What does it take to hold on to HPr, the phosphocarrier protein of bacteria? HPr is a small protein that relays phosphate in the system many bacteria use to import sugars. Here is the chain we work with: MSYTFEAVIKNKLGIHARIAALLVKTVNKYDAEAYIVFHGDKVNIKHLIDVISLSITQNSVVEINIYGKEAAQCSEELQQLIENSFGEMS

Where on it does the binder sit? The site has two neighboring parts. One is an edge strand, S2 to V8, which offers its backbone along with the side chains of Y3 and F5. The other is a helical face from A72 to N84, rich in glutamine and glutamate, with E76, Q79, Q80 and E83 at its center.

The binder is a nanobody, numbered sequentially along its chain, and it begins as: QVQLQESGGGLVQPGGSLRLSCAASGSTDRIKKMGWYRQVPGKERELVATIASEVNKLFADSARGRFTISRGNAKNTVYLQMNNLKPEDTAVYYCWSSEENQIGEKTWGQGTQVTVSS

Folding the sequences together gives this model.
Amino acid sequence: MSYTFEAVIKNKLGIHARIAALLVKTVNKYDAEAYIVFHGDKVNIKHLIDVISLSITQNSVVEINIYGKEAAQCSEELQQLIENSFGEMS
Amino acid sequence: QVQLQESGGGLVQPGGSLRLSCAASGSTDRIKKMGWYRQVPGKERELVATIASEVNKLFADSARGRFTISRGNAKNTVYLQMNNLKPEDTAVYYCWSSEENQIGEKTWGQGTQVTVSS
Repeated sequence: MSYTFEAVIKNKLGIHARIAALLVKTVNKYDAEAYIVFHGDKVNIKHLIDVISLSITQNSVVEINIYGKEAAQCSEELQQLIENSFGEMS
Repeated sequence: QVQLQESGGGLVQPGGSLRLSCAASGSTDRIKKMGWYRQVPGKERELVATIASEVNKLFADSARGRFTISRGNAKNTVYLQMNNLKPEDTAVYYCWSSEENQIGEKTWGQGTQVTVSS
């Protein structure tokens, strides 16, 4: 099972340490692997330092690739987190 | 309570196109996401596409590049434009909707048959 989505990062602070940790926690709930793609760089979401190093800011467009037995469920939760701006101000 | 009504299924040749529509009625103001699952007999339902907004769309990789998803005016209708259809796209297609504060809970439509055959 594999899924891809593109989304705009809406929260003012972009993907900083709290968001990177939240993404890791979310992916770890599922039998799935997830990668975030930004400006040609593709990193495993579980690798927190690599995610932060992408320097993804507000209004950035990202692509997320998800694979595995529970990829659909993982994708839906990740999409919801991004749509809700990770519970942060936009 | 939300009710979903699907339309646009049918028989099409390989390489052809279909446009599926799903109209939501009832208490639609809390709908956050809408999308499509499909099911081949004897297999589990497979997520095809989800739209949360025009800038937040999710696709199964098997459909990516061939299918597009959009919402109509007032966010009560979702469309799935299916292009370059293949025999493996043959399935019953189910519309679904969900609310922001409910993870995993979906309202389902009745399904519409799509058959891709020469």

How does it hold on at first? Its CDR2 runs beside the target's strand: the backbones of V55, K57, F59 and D61 pair with those of V8, E6, T4 and S2. CDR1 and CDR3 reach the helix. Keep in mind that everything here, complexes and binding outcomes alike, is predicted by computer modeling, not measured.

What happens if we make K33M/E99D, one mutation in CDR1 and one in CDR3? The predicted effect is strongly positive, and this mutant becomes the baseline. K33's side chain hydrogen-bonds to the backbone of the target's E76; M33 instead lies against E76, Q79 and Q80. Methionine's flexible, uncharged chain probably suits that surface. Residue 99 has no steady contact before or after, so M33 is the likelier contributor.

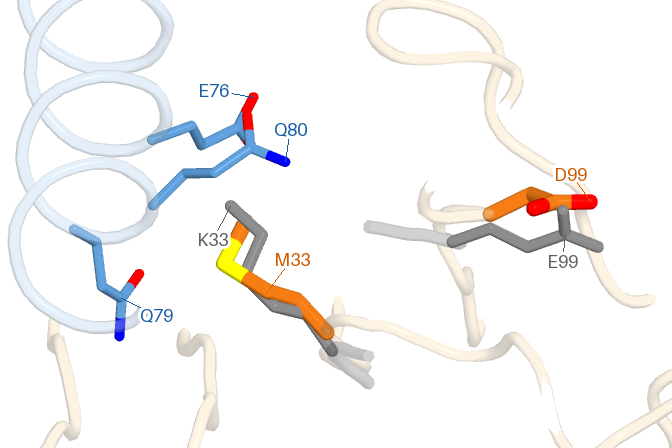
K33M and E99D in the binder, with old side chains gray, new ones orange, and the target's E76, Q79 and Q80 blue. In every panel, a dashed line is a polar contact in that particular model; the text counts only contacts that most of the models share.

Now K57N/W96K: can CDR2 lose a lysine while CDR3 gains one? The predicted effect is neutral, so the baseline stays. K57 pairs backbone to backbone with the target's E6, whereas N57 only grazes the strand and Q79. K96 forms a salt bridge with E76, but K106 gives up its own. One opposite-charge contact seems to stand in for another.

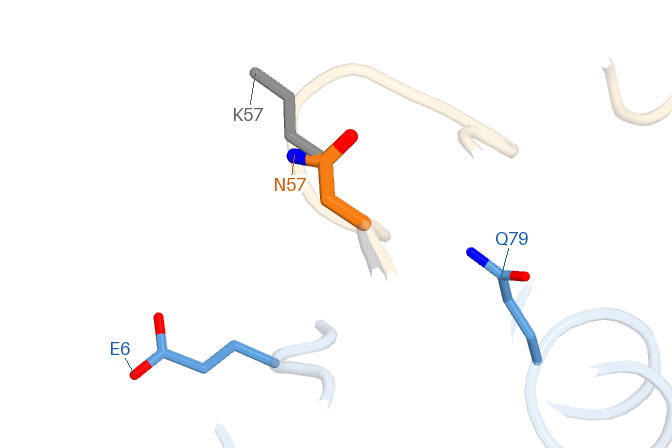
K57N beside the target's E6 and Q79.

Suppose position 57 turns aromatic and its neighbor polar, as K57F/F59Q. This mutant is expected to be a weaker binder, and the baseline is kept. Both backbone pairings survive, and F57 even adds packing on E6. Yet S53 loses its hydrogen bond to E83, and N56 loses part of its hold on Q79. Those lost polar contacts may outweigh the new packing, though the pair cannot be separated.

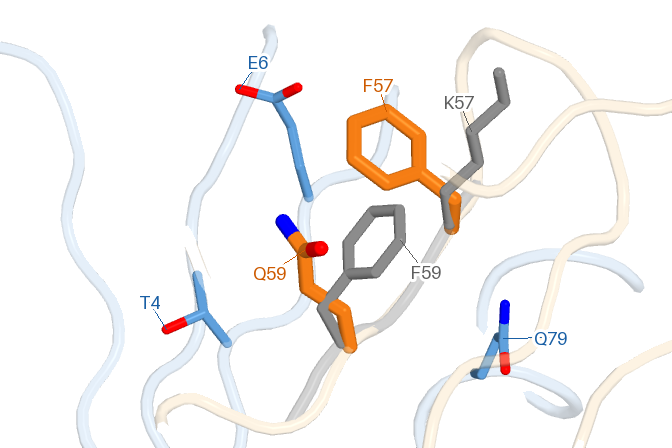
K57F and F59Q near the target's T4, E6 and Q79.

What about I51T/L58Y, both in CDR2? The predicted effect is strongly negative, and the baseline stands. L58 nestles against the target's Y3, F5 and S75, while I51 only grazes Q79. The modeling finds no trustworthy placement for the mutant, so its new contacts cannot be read. Tyrosine's bulk and polar hydroxyl may suit leucine's spot poorly, but I51T could share the blame.

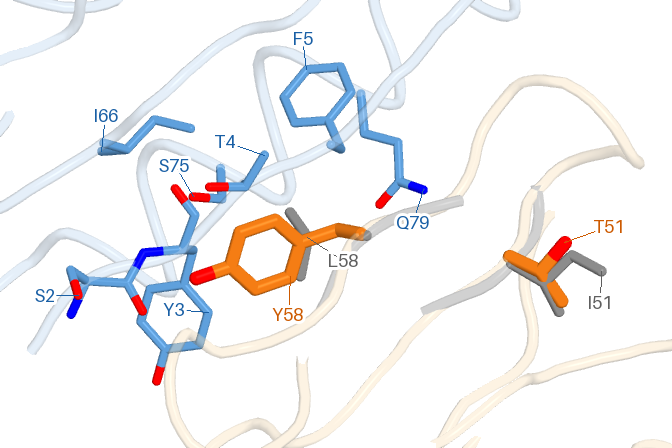
L58Y and I51T laid onto the earlier design's pose, with the target's S2, Y3, T4, F5, I66, S75 and Q79.

Does it help to move a positive charge from CDR1 to CDR2, with K32L/A52K? It is expected to be a much weaker binder, and the baseline is unchanged. K32 hydrogen-bonds to the target's N84, which leucine's nonpolar side chain cannot do. A52 packs on E83, where a lysine might look attractive on charge alone. With no reliable pose for the mutant, the contacts do not say which mutation hurts.

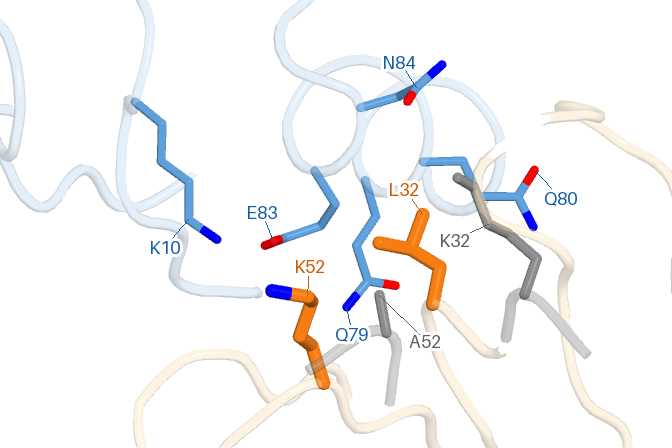
K32L and A52K near the target's K10, Q79, Q80, E83 and N84.

And two conservative mutations, F59Y/K106R? No real change is predicted, and the baseline carries on. Residue 59 still pairs with T4 through its backbone, and R106 keeps the salt bridge to E76 that K106 makes. Like charge replacing like charge probably explains the calm at 106.

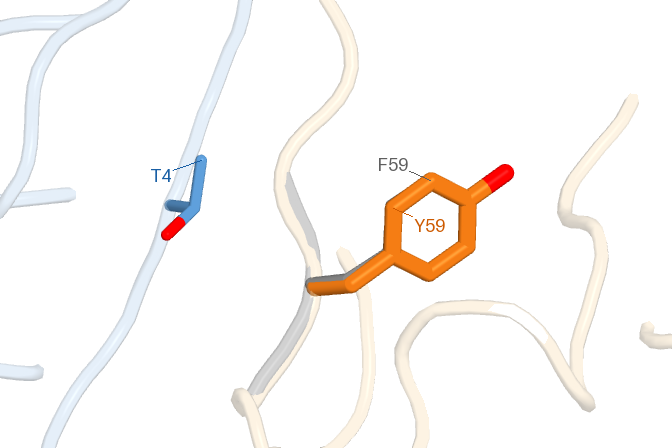
F59Y beside the target's T4.

Back to position 52, now with A52V/E105D. The predicted effect is positive, and we have a new baseline. A52 packs on E83 alone; V52 packs on both Q79 and E83. Some contacts elsewhere disappear, including Y37's hydrogen bond to E76, so the gain is not free. Valine's larger nonpolar surface is the likely reason, since residue 105 touches nothing steadily in either form.

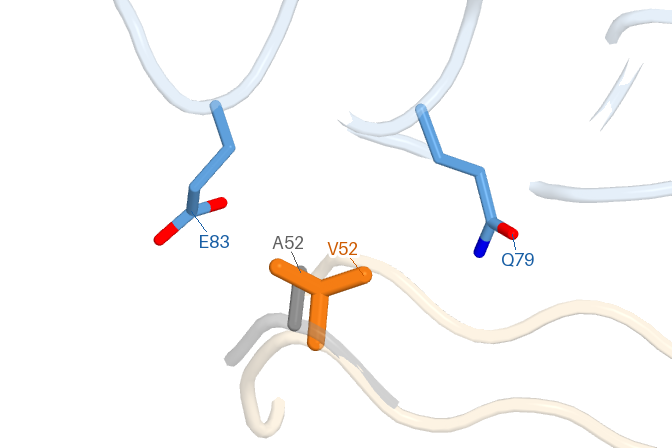
A52V facing the target's Q79 and E83.

If valine fits there, would something longer fit too? Take V52M/F59Y. The predicted effect is strongly negative, and the baseline remains. M52 does reach further, touching Q80 as well as Q79 and E83. But K57 loses its backbone pairing with E6, and N56 its packing on A7. F59Y came through without harm alongside K106R, so suspicion falls on M52, whose extra length may disturb its neighbors.

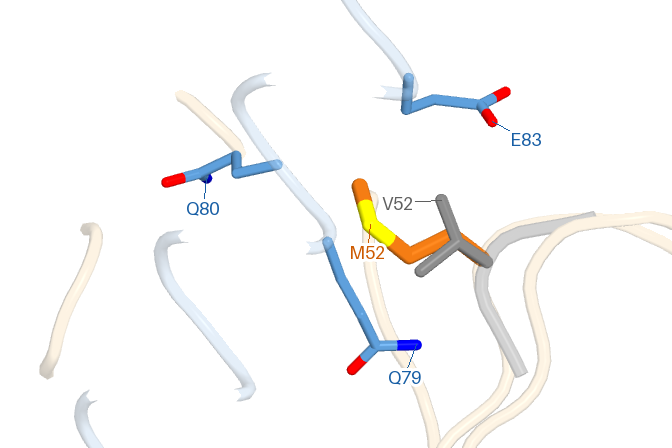
V52M near the target's Q79, Q80 and E83.

Can S53 and N56 go greasy, as S53I/N56L? This mutant is expected to be a far weaker binder; the baseline does not move. N56 is a hub: its side chain hydrogen-bonds to Q79, both backbone and side chain, and to E83, and it packs on A7. S53 merely grazes E83. No dependable pose emerges for the mutant, but leucine cannot make asparagine's side-chain hydrogen bonds, which is probably a large part of the loss.

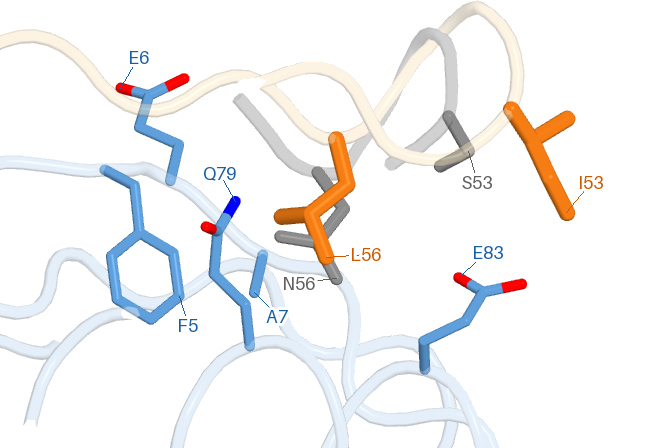
N56L and S53I near the target's F5, E6, A7, Q79 and E83.

What if V52L comes together with L58Y? Again the predicted effect is strongly negative, and the baseline holds. V52 packs on Q79 and E83, and L58 on Y3, F5, S75 and Q79; the mutant has no pose firm enough to compare. This is the second poor showing for Y58, with a different partner each time. That fits tyrosine being unsuitable there, but V52L is not cleared.

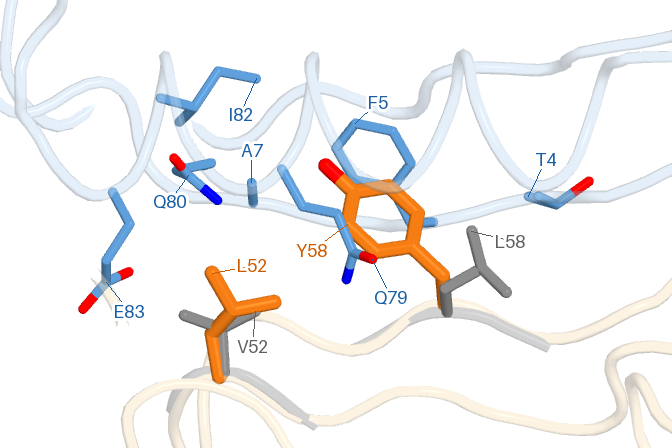
L58Y and V52L laid onto the earlier design's pose, with the target's T4, F5, A7, Q79, Q80, I82 and E83.

Now try F59L/K106N: is the charge at 106 needed? The mutant is expected to be a weaker binder, so the baseline is retained. L59 keeps the backbone pairing with T4. N106, however, has no steady contact, and the salt bridge to E76 is gone. Losing that charge attraction is the plainest explanation, although F59L may contribute.

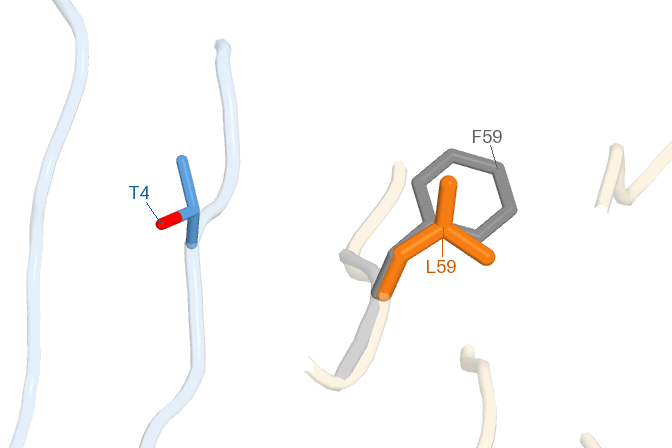
F59L beside the target's T4.

Next, the CDR3 loop: D99E/N101G puts back the glutamate the nanobody began with and adds a glycine. The predicted effect is positive, and this mutant becomes the baseline. N101 makes no steady contact, while G101 hydrogen-bonds to Q80 through its backbone. E99 only grazes Q80. K32 now packs on Q80, and I103 shifts from Q80 to Q73 and E77. Glycine, having no side chain, may let the loop settle closer.

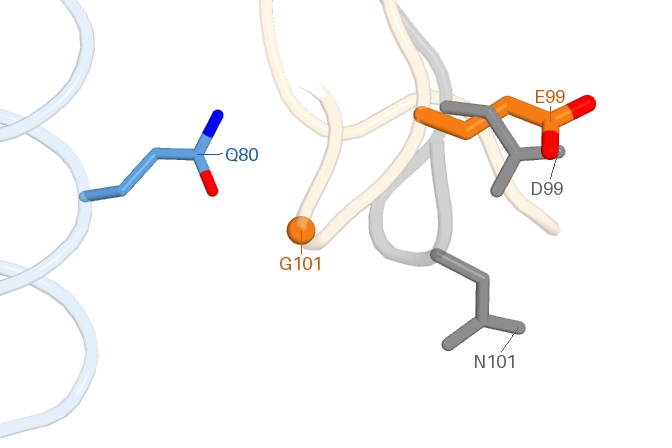
N101G and D99E near the target's Q80, with the old binder laid onto the new pose.

Could L58 become another flexible nonpolar residue while CDR3 gains an acid, as L58M/S98E? The predicted effect is strongly negative, and the baseline persists. M58 keeps its packing on Y3 and F5, trading Q79 for S75. E98, though, sits close to E76, a like charge, and G104 loses its backbone hydrogen bond to E76. Repulsion is a reasonable suspect, but M58 cannot be excluded.

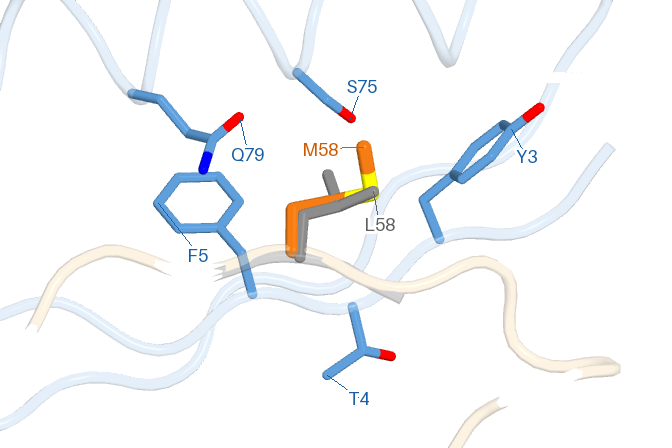
L58M near the target's Y3, T4, F5, S75 and Q79.

Would an aromatic ring work at 52, in V52Y/K106N? It is expected to be a weaker binder, and the baseline stays put. Y52 packs on Q80 and E83 but leaves Q79, and K32 loses its contacts with Q80, E83 and N84. N106 again drops the salt bridge to E76. New contacts from T50, W96 and S98 do not make up the difference. The missing charge at 106 probably matters, with Y52 possibly adding to the cost.

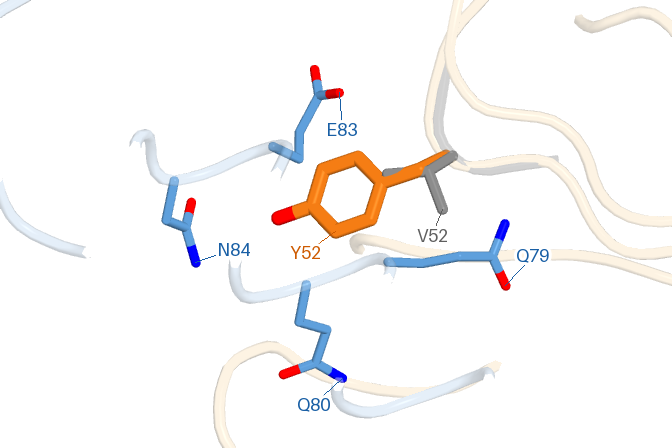
V52Y near the target's Q79, Q80, E83 and N84.

What if position 58 carries a negative charge, as L58D/F59Y? The predicted effect is strongly negative, and the baseline is kept. L58 packs on Y3, F5 and Q79; with aspartate there, no credible pose is found. A charged side chain is likely a poor replacement for leucine against those aromatic rings. F59Y did no harm beside K106R, which points toward L58D.

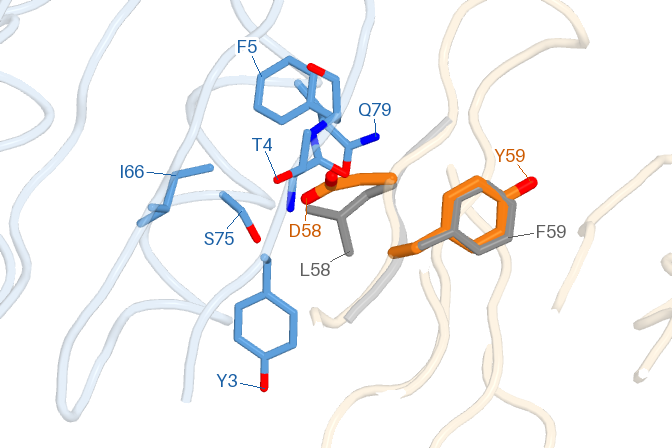
L58D and F59Y laid onto the earlier design's pose, with the target's Y3, T4, F5, I66, S75 and Q79.

Is N56 replaceable by its near twin, in N56D/S98G? This mutant is expected to be a far weaker binder, and the baseline survives. Aspartate is almost the same size as asparagine, but it is negatively charged, and N56 hydrogen-bonds to E83 as well as Q79. Repulsion from E83 is a fair guess. The mutant's pose is too uncertain to check, and S98G may play a part.

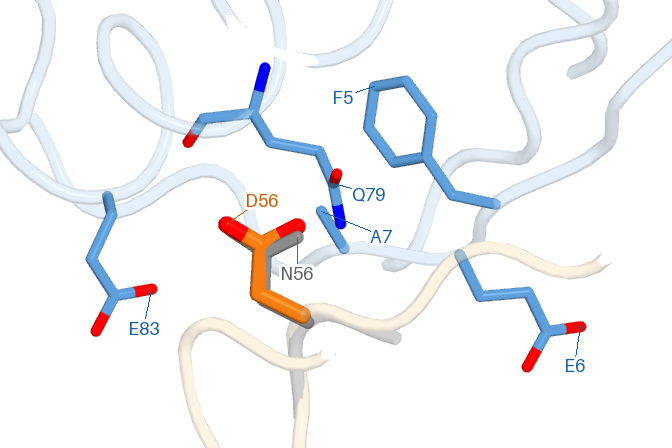
N56D laid onto the earlier design's pose, with the target's F5, E6, A7, Q79 and E83.

And K32L/S53K, which moves a lysine from CDR1 to CDR2? The predicted effect is strongly negative, and the baseline is not replaced. L32 still packs on Q80 but loses E83 and the hydrogen bond to N84. K53 packs on E83, where S53 had hydrogen-bonded. Nearby, N56 loses much of its grip on Q79, and V55 its packing on V8. Leucine's lack of polarity probably costs something at 32, though K53 may be what disturbs CDR2.

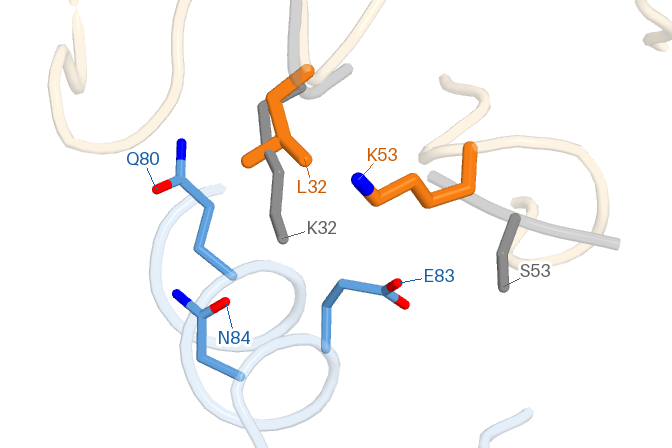
K32L and S53K near the target's Q80, E83 and N84.

So which design comes out on top? It is the D99E/N101G mutant, predicted to bind far better than the starting nanobody, from which it differs by K33M, A52V, N101G and E105D: QVQLQESGGGLVQPGGSLRLSCAASGSTDRIKMMGWYRQVPGKERELVATIVSEVNKLFADSARGRFTISRGNAKNTVYLQMNNLKPEDTAVYYCWSSEEGQIGDKTWGQGTQVTVSS

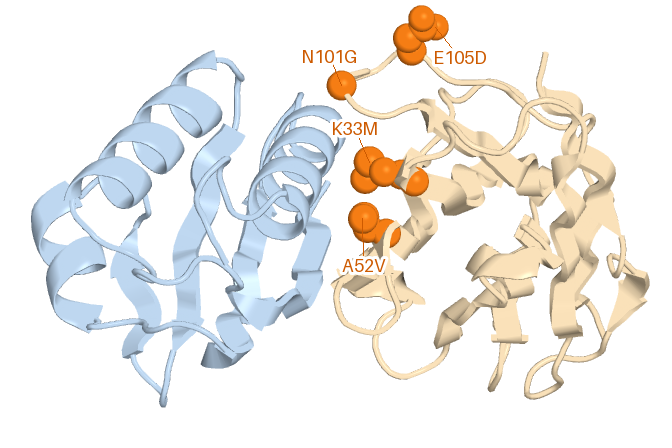
The whole complex, with the target pale blue, the binder pale orange, and the side chains that differ from the start shown as orange spheres.

What, then, does this target want from a binder? Along its edge strand, the predictions favor a CDR2 that pairs backbone to backbone, through K57, F59 and D61. Since that pairing uses the backbone, the side chain at 59 has some freedom: tyrosine is tolerated in one pairing. Position 58 faces Y3 and F5 and favors leucine; tyrosine, aspartate and methionine all appear in much weaker mutants, each with a partner mutation.

On the helix, the predictions favor M33 against E76, Q79 and Q80, and a compact nonpolar V52 against Q79 and E83. Longer or larger residues at 52 do worse in every combination tried. N56 looks hard to replace, because its side chain serves Q79 and E83 together; neither a nonpolar nor an acidic substitute holds up. K32 is best left polar and able to reach N84, as both mutants with leucine there fall far behind.

And the charges? The helix is acidic, so a positive residue at 106 is favored opposite E76, with lysine and arginine about equal. Added negative charge near E76 or E83 is best avoided. But positive charge is no cure-all: lysine at 52 or 53 appears only in much weaker mutants. Finally, G101 seems to help CDR3 meet Q80 through its backbone, though it arrived together with D99E, so its share of the gain remains an inference.